Reading an antibody interface with a Variovorax surface protein

An arginine on a strand of the target sits where both chains of an antibody meet, close to an aspartate from one and an arginine from the other. The target is an RT0821/Lpp0805 family surface protein from Variovorax, possibly a single domain of it, and the binder is an antibody Fv. All structures and binding effects here are computed rather than measured, so they may be mistaken.

Target sequence: MLTGSLAGAAPGSVAARAMDDSDRRHAASALEASPDGQASAWRNRETGDSFVFTPTRSFDQRGARCRDFRLEVTVGERPDSIGGSACRQADGAWRISG

Starting Fv: VH: QVQLLESGAELARPGASVKLSCKASGYTFTRASMQWVRQRPGQGLEWIGAIYPGSGTTRYSQKFKGKATLTADTSSSTASMQLSSLASEDSAVYYCARTSSDDEYWGQGTSVTVSS VL: DIQMTQSPSSLSASLGGKVTITCKANQDILNMLAWYQHKPGKGPRLLIYYASTLESGISSRFSGSGSGRDYSFSISNLEPEDAATYYCLQVLRGPDTFGGGTKLEIK

Folding the sequences together gives this model.
Amino acid sequence: MLTGSLAGAAPGSVAARAMDDSDRRHAASALEASPDGQASAWRNRETGDSFVFTPTRSFDQRGARCRDFRLEVTVGERPDSIGGSACRQADGAWRISG
Amino acid sequence: QVQLLESGAELARPGASVKLSCKASGYTFTRASMQWVRQRPGQGLEWIGAIYPGSGTTRYSQKFKGKATLTADTSSSTASMQLSSLASEDSAVYYCARTSSDDEYWGQGTSVTVSS
Amino acid sequence: DIQMTQSPSSLSASLGGKVTITCKANQDILNMLAWYQHKPGKGPRLLIYYASTLESGISSRFSGSGSGRDYSFSISNLEPEDAATYYCLQVLRGPDTFGGGTKLEIK
């Protein structure tokens, strides 16, 4: 499960508000298993939003496994893109870094 | 049980408009998408567009922008497609389809015939 | 728009046999591909999504594979009910796009 806020997104960004729990689970699966640079894609069948999620760099921070990522979200026909970072927590969840 | 009931066959003249409906039952209308697809005689399937009643979002094939208008009425659980400026090329069977995270259901198809 | 090239356009096969149909996209579609069966007088039927995931209630005689731009669909142990037209559909980005279809006849 990917938790935390995409608050670093531009004001009014569709990416900041688009992900539901299903989308956050897809993103966490990519963070857990996809190689750096390998995109994963899905469509939320309830909202119609399209997602392309790419982990971009892996690193350690204070003993935690962390990754940078790029998220591309399309709401209707309106695309948006955001970068972020997340670190793996002790319980196995991934939390977005401030 | 999920059911999609499409409106009856349409016979129209060139230049007219028709409104096809797809009445849904057996699921929460706002928690699934509704897609529209057609097949012209002797041709393959063509994707027209989709509406997502929960978010209000629509998506259209470029070919059908200006031709098709998708709407949804949550109070009657009905998705509709208006086809405008009909031409003989619009003669086809039109399908609606409900898509959710778990499954997908299709209507029986509505025949539209445009004749001069 | 993403274009899908499906082949062959038609084929005949014998009961108990196996057929394979292909779809090629003009760009990487990241496994965002579905396969449909369509019979006259009925609506299309989803068989496979995400390139290889079998839809609930669909026989395991149907399978899908591929990645990137190149995708395949197979039916094993052909039955009379498999006579139909089959379509791929990409759902990654932009308008969704069908392949041209493959008409399967069982002789």

Binder residues carry H: for the heavy chain or L: for the light chain, and target residues have no prefix. Numbering runs sequentially along each chain rather than following an antibody scheme. Each round makes one replacement in the reference, the best design so far, and is judged against it.

Round 1 makes L:Val91→Asp in CDR-L3, and computed binding goes up. The valine hydrogen-bonds to Arg43 through its backbone. Aspartate keeps that bond, rests against the arginine and forms a salt bridge with it, while L:Asp96 loses its own bridge to Arg43. A polar side chain probably suits this charged neighbour better than a hydrocarbon does. The variant becomes the reference.

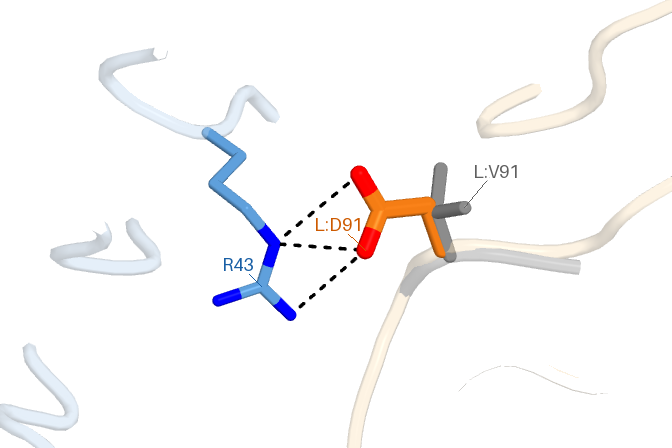
L:Val91→Asp is shown with the old side chain in gray, the new one in orange and target Arg43 in blue. Dashes in these pictures mark polar contacts in a single prediction; some don't hold up in repeat predictions, and the text doesn't count them.

Round 2, H:Glu104→Leu in CDR-H3, is predicted to be strongly deleterious. Neither residue makes lasting contact with the target, so the contacts do not explain the loss. The glutamate may help shape its loop, and it stays.

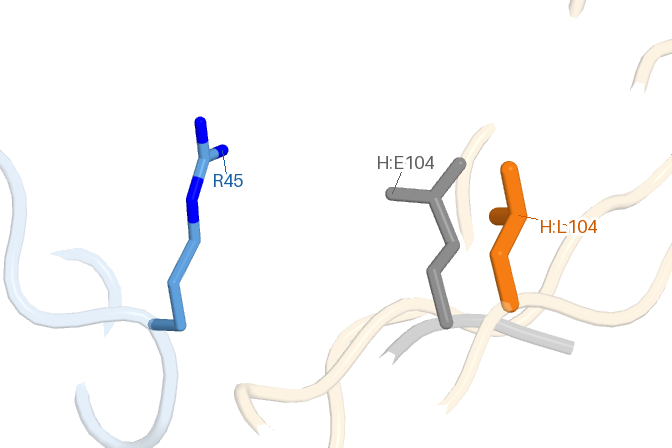
H:Glu104→Leu is shown with target Arg45.

In round 3, H:Thr99→Trp in CDR-H3, computed binding goes down. Both side chains lie against Arg45. An indole ring can stack well on arginine, but here it gains no new partner and may be too bulky. Threonine is retained.

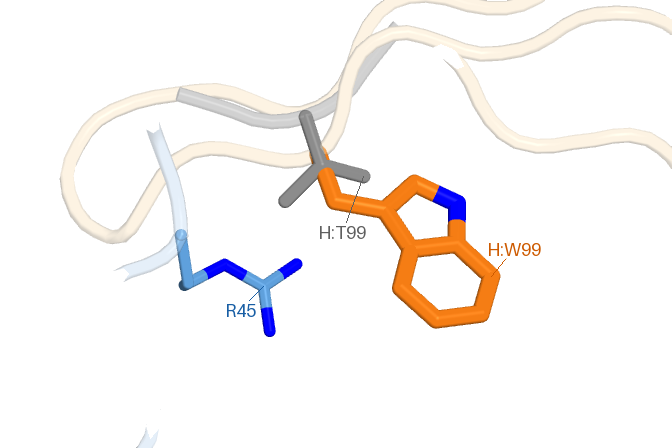
H:Thr99→Trp is shown with target Arg45.

Round 4 tries H:Ala32→Glu in CDR-H1, which is predicted to be deleterious. Alanine grazes Arg45 and Glu46, whereas glutamate brushes only Arg45 and forms no salt bridge. An unpaired negative charge near Glu46 is a plausible cost, and the reference keeps alanine.

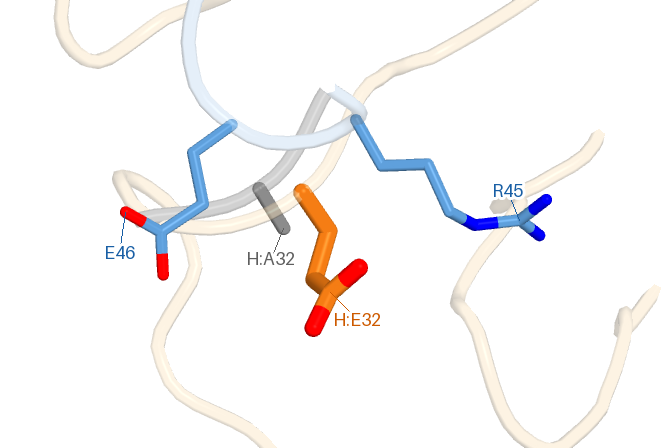
H:Ala32→Glu is shown with target Arg45 and Glu46.

With H:Arg59→Ser in CDR-H2, round 5 leaves computed binding about level. The binder's arginine leans on Gly76 and Arg43, bringing two positive charges together, while serine only skims Glu77. L:Asp96 regains its salt bridge with Arg43, but L:Arg93 loses its bridge with Glu72. Gains and losses may cancel, and the reference stands.

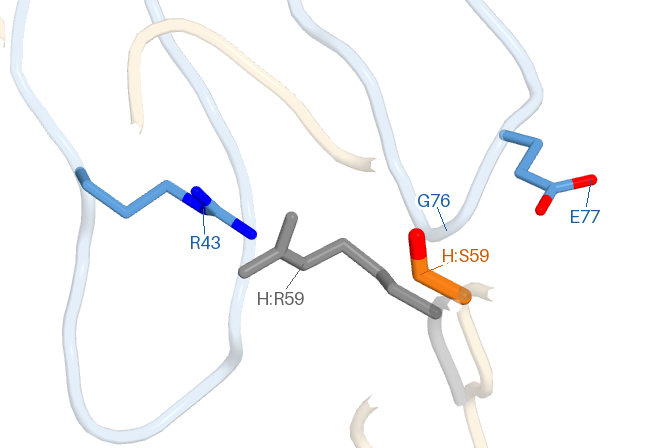
H:Arg59→Ser is shown with target Arg43, Gly76 and Glu77.

Round 6, H:Tyr52→Gly in CDR-H2, is predicted to be neutral. The ring rests on Thr47 and Gly48, and glycine hardly reaches Thr47. Elsewhere, H:Ser33 gains a backbone-to-backbone hydrogen bond with Glu46, H:Thr57 meets Val75 and H:Arg59 meets Glu77. These contacts may compensate for the missing ring. Tyrosine stays.

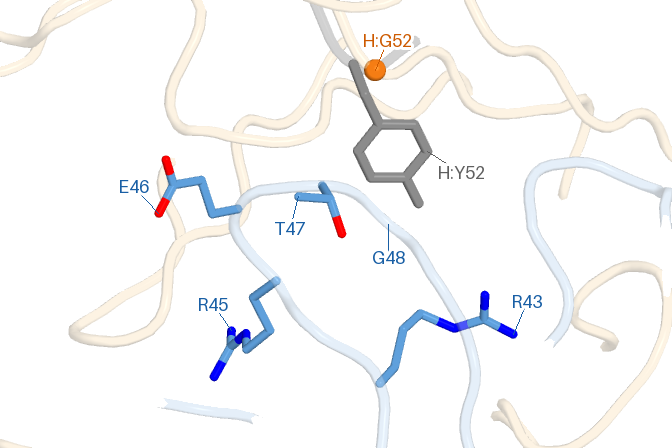
H:Tyr52→Gly is shown with target Arg43, Arg45, Glu46, Thr47 and Gly48.

Round 7 makes H:Ala32→Val, and computed binding holds steady. Valine brushes only Glu46. The contacts gained in round 6 appear again, but H:Arg31 loses its salt bridge with Glu46, H:Tyr52 leaves Gly48 and L:Leu30 leaves Ala39. The position seems to tolerate a little uncharged bulk better than a longer, charged side chain. Valine is not adopted.

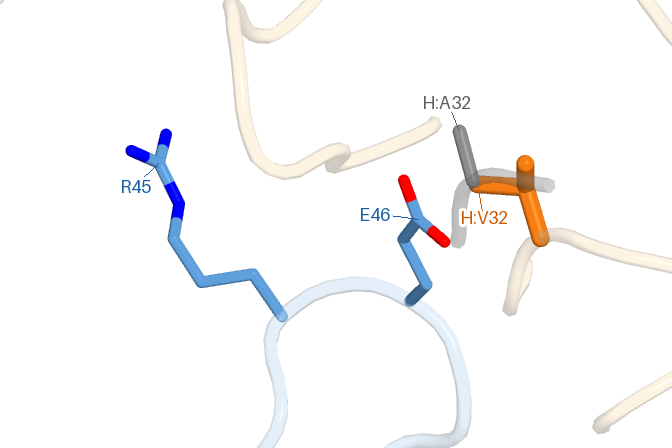
H:Ala32→Val is shown with target Arg45 and Glu46.

In round 8, H:Ser100→Ala in CDR-H3 is predicted to be neutral. A backbone hydrogen bond to Arg45 gives way to a faint contact, which suggests that this bond contributes little. The reference keeps serine.

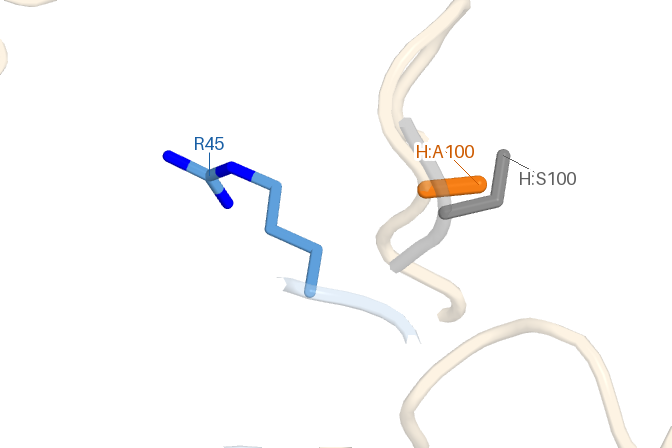
H:Ser100→Ala is shown with target Arg45.

Round 9 tries H:Ser33→Asn in CDR-H1, which is predicted to be beneficial. Serine only grazes Arg45. Asparagine lies against Thr47, hydrogen-bonds to its backbone and makes a backbone-to-backbone bond with Glu46. H:Tyr52 trades Gly48 for contact and a hydrogen bond with Glu46, and H:Thr57 meets Val75. The longer amide probably reaches loop backbone that serine cannot. This replacement joins L:Asp91 in the reference.

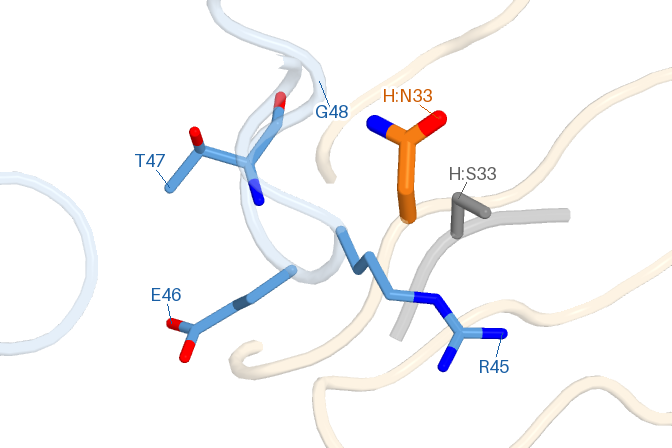
H:Ser33→Asn is shown with target Arg45, Glu46, Thr47 and Gly48.

In round 10, L:Met32→Glu in CDR-L1, computed binding goes down sharply. Methionine lies across Ala41, Trp42 and Arg43. The variant cannot be placed reliably on the target, so its contacts are unknown. A carboxylate is costly to strip of water and is probably a poor substitute for a flexible, nonpolar chain on this strand. Methionine stays.

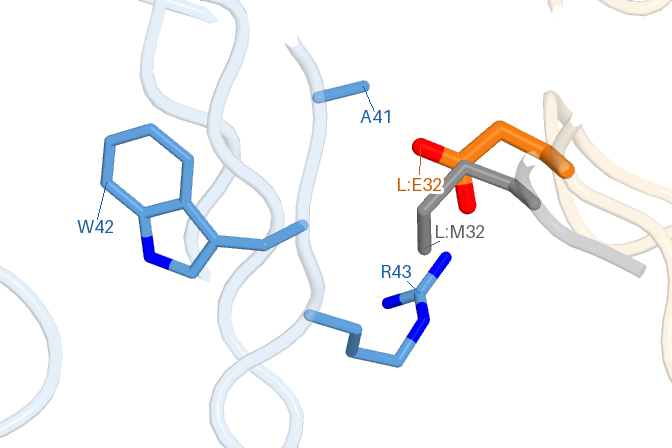
L:Met32→Glu is laid onto the earlier design's pose, with target Ala41, Trp42 and Arg43.

Round 11, the framework replacement L:Tyr49→Met, leaves computed binding much the same. Either side chain rests on Arg45, so an aromatic ring seems unnecessary. H:Ser100 gains a backbone hydrogen bond to Arg45, while H:Asn33 stops packing against Thr47. The reference is unchanged.

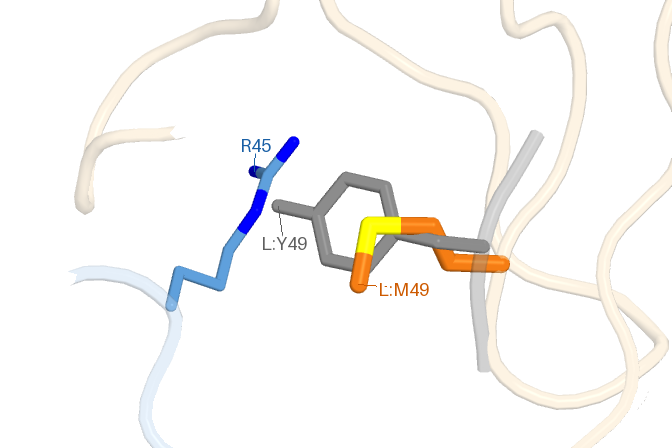
L:Tyr49→Met is shown with target Arg45.

Round 12 makes H:Arg31→Lys in CDR-H1 and is predicted to be neutral. Lysine keeps the contact with Glu46 but not the salt bridge, suggesting that this ion pair is dispensable. Arginine remains.

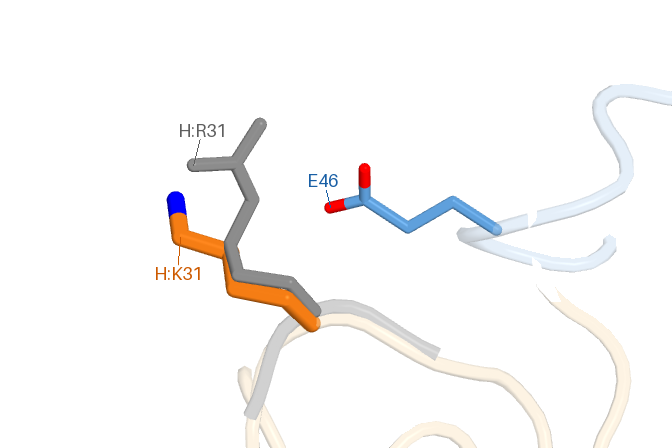
H:Arg31→Lys is shown with target Glu46.

With H:Asp102→Glu in CDR-H3, round 13 barely moves computed binding. Both acids only skim Arg45, and the extra length yields no salt bridge. Aspartate is retained.

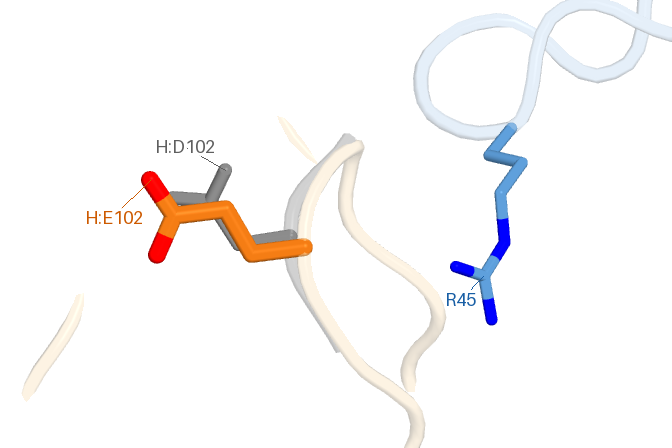
H:Asp102→Glu is shown with target Arg45.

Round 14, L:Asp91→Asn, is predicted to be neutral. Asparagine loses the salt bridge but keeps the backbone hydrogen bond and lies against Arg43. This refines the reading of round 1: the advantage over valine may come from polarity and shape more than from charge. The reference keeps aspartate.

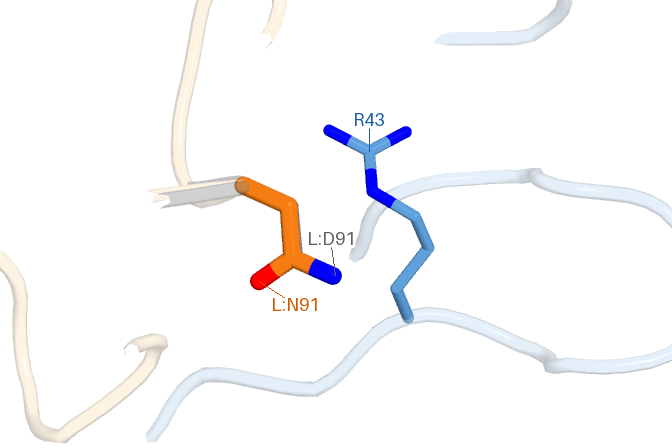
L:Asp91→Asn is shown with target Arg43.

In round 15, H:Asn33→Asp, computed binding goes down. Aspartate keeps the backbone bond with Glu46 and touches Thr47 and Gly48, but the hydrogen bond to the Thr47 backbone disappears. H:Arg31 lets go of Glu46, and H:Tyr52 loses its hydrogen bond there. New backbone bonds from H:Ser100 to Arg45, and from H:Ser101 to Arg45 and Glu46, appear not to compensate. Aspartate lacks the amide's hydrogen-bond donor and may also repel Glu46, either of which could explain the drop. Asparagine stays.

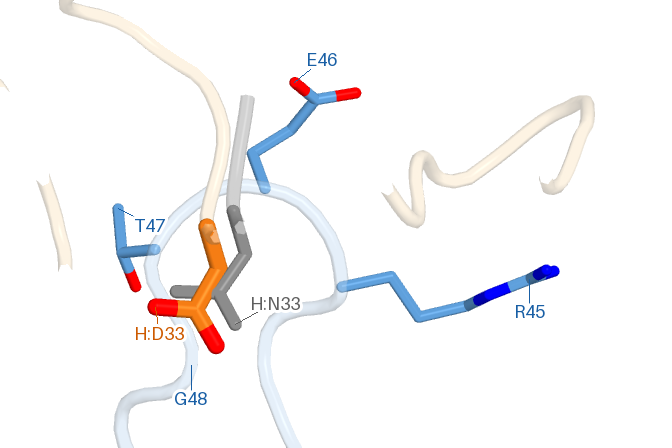
H:Asn33→Asp is shown with target Arg45, Glu46, Thr47 and Gly48.

Round 16 tries H:Ser101→Ala in CDR-H3, and computed binding is essentially unchanged. A glancing contact with Arg45 becomes a backbone hydrogen bond. As in round 8, such a bond seems to matter little, and the replacement is not adopted.

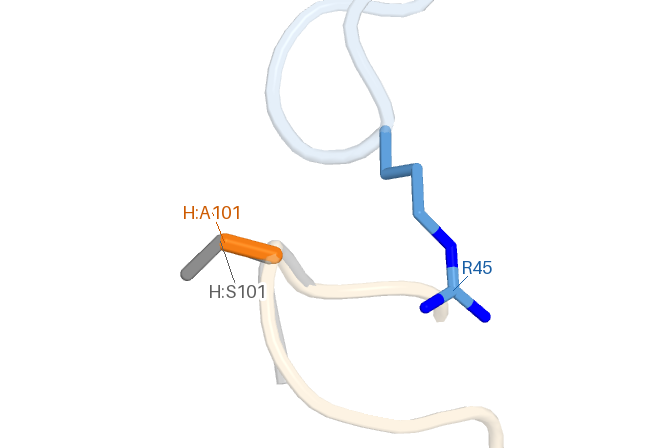
H:Ser101→Ala is shown with target Arg45.

The best design overall is the reference set in round 9, carrying L:Val91→Asp and H:Ser33→Asn. Its computed binding is far above that of the starting Fv, and its interface is predicted with confidence.

Final Fv: VH: QVQLLESGAELARPGASVKLSCKASGYTFTRANMQWVRQRPGQGLEWIGAIYPGSGTTRYSQKFKGKATLTADTSSSTASMQLSSLASEDSAVYYCARTSSDDEYWGQGTSVTVSS VL: DIQMTQSPSSLSASLGGKVTITCKANQDILNMLAWYQHKPGKGPRLLIYYASTLESGISSRFSGSGSGRDYSFSISNLEPEDAATYYCLQDLRGPDTFGGGTKLEIK

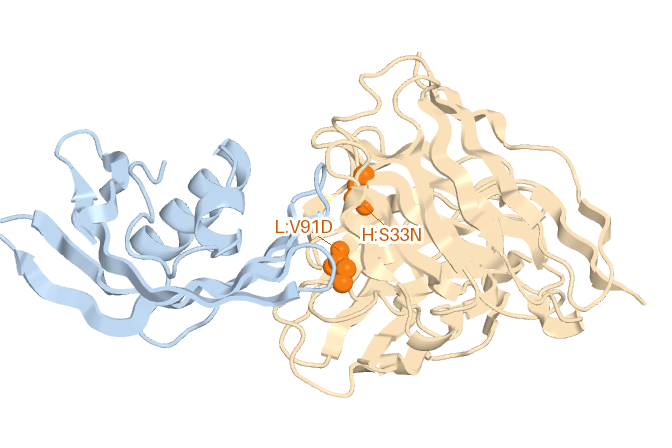
The whole final complex shows the target in pale blue and the binder in pale orange, with the side chains from L:Val91→Asp and H:Ser33→Asn as orange spheres.

The predictions favor a binder that covers the target strand from Ala41 to Arg43 and hydrogen-bonds to the loop that follows. On the strand, they favor nonpolar methionine at L:32 and a short polar side chain, aspartate or asparagine, at L:91 beside Arg43. On the loop, they favor a neutral amide at H:33 that can reach the Thr47 backbone. Arg45 is flanked by H:Thr99, L:Tyr49 and a salt bridge from L:Glu55. The final model also pairs L:Asp96 with Arg43, L:Arg93 with Glu72 and H:Lys65 with Glu77, although no round replaces these residues.

The replacements tried at H:31, H:52, H:59, H:100 to H:102 and L:49 are predicted to be tolerated without benefit. The predictions argue against acids at L:32, H:32 and H:33, despite the target's nearby arginines, and against tryptophan at H:99. They also favor keeping glutamate over leucine at H:104, even though it has no steady contact with the target.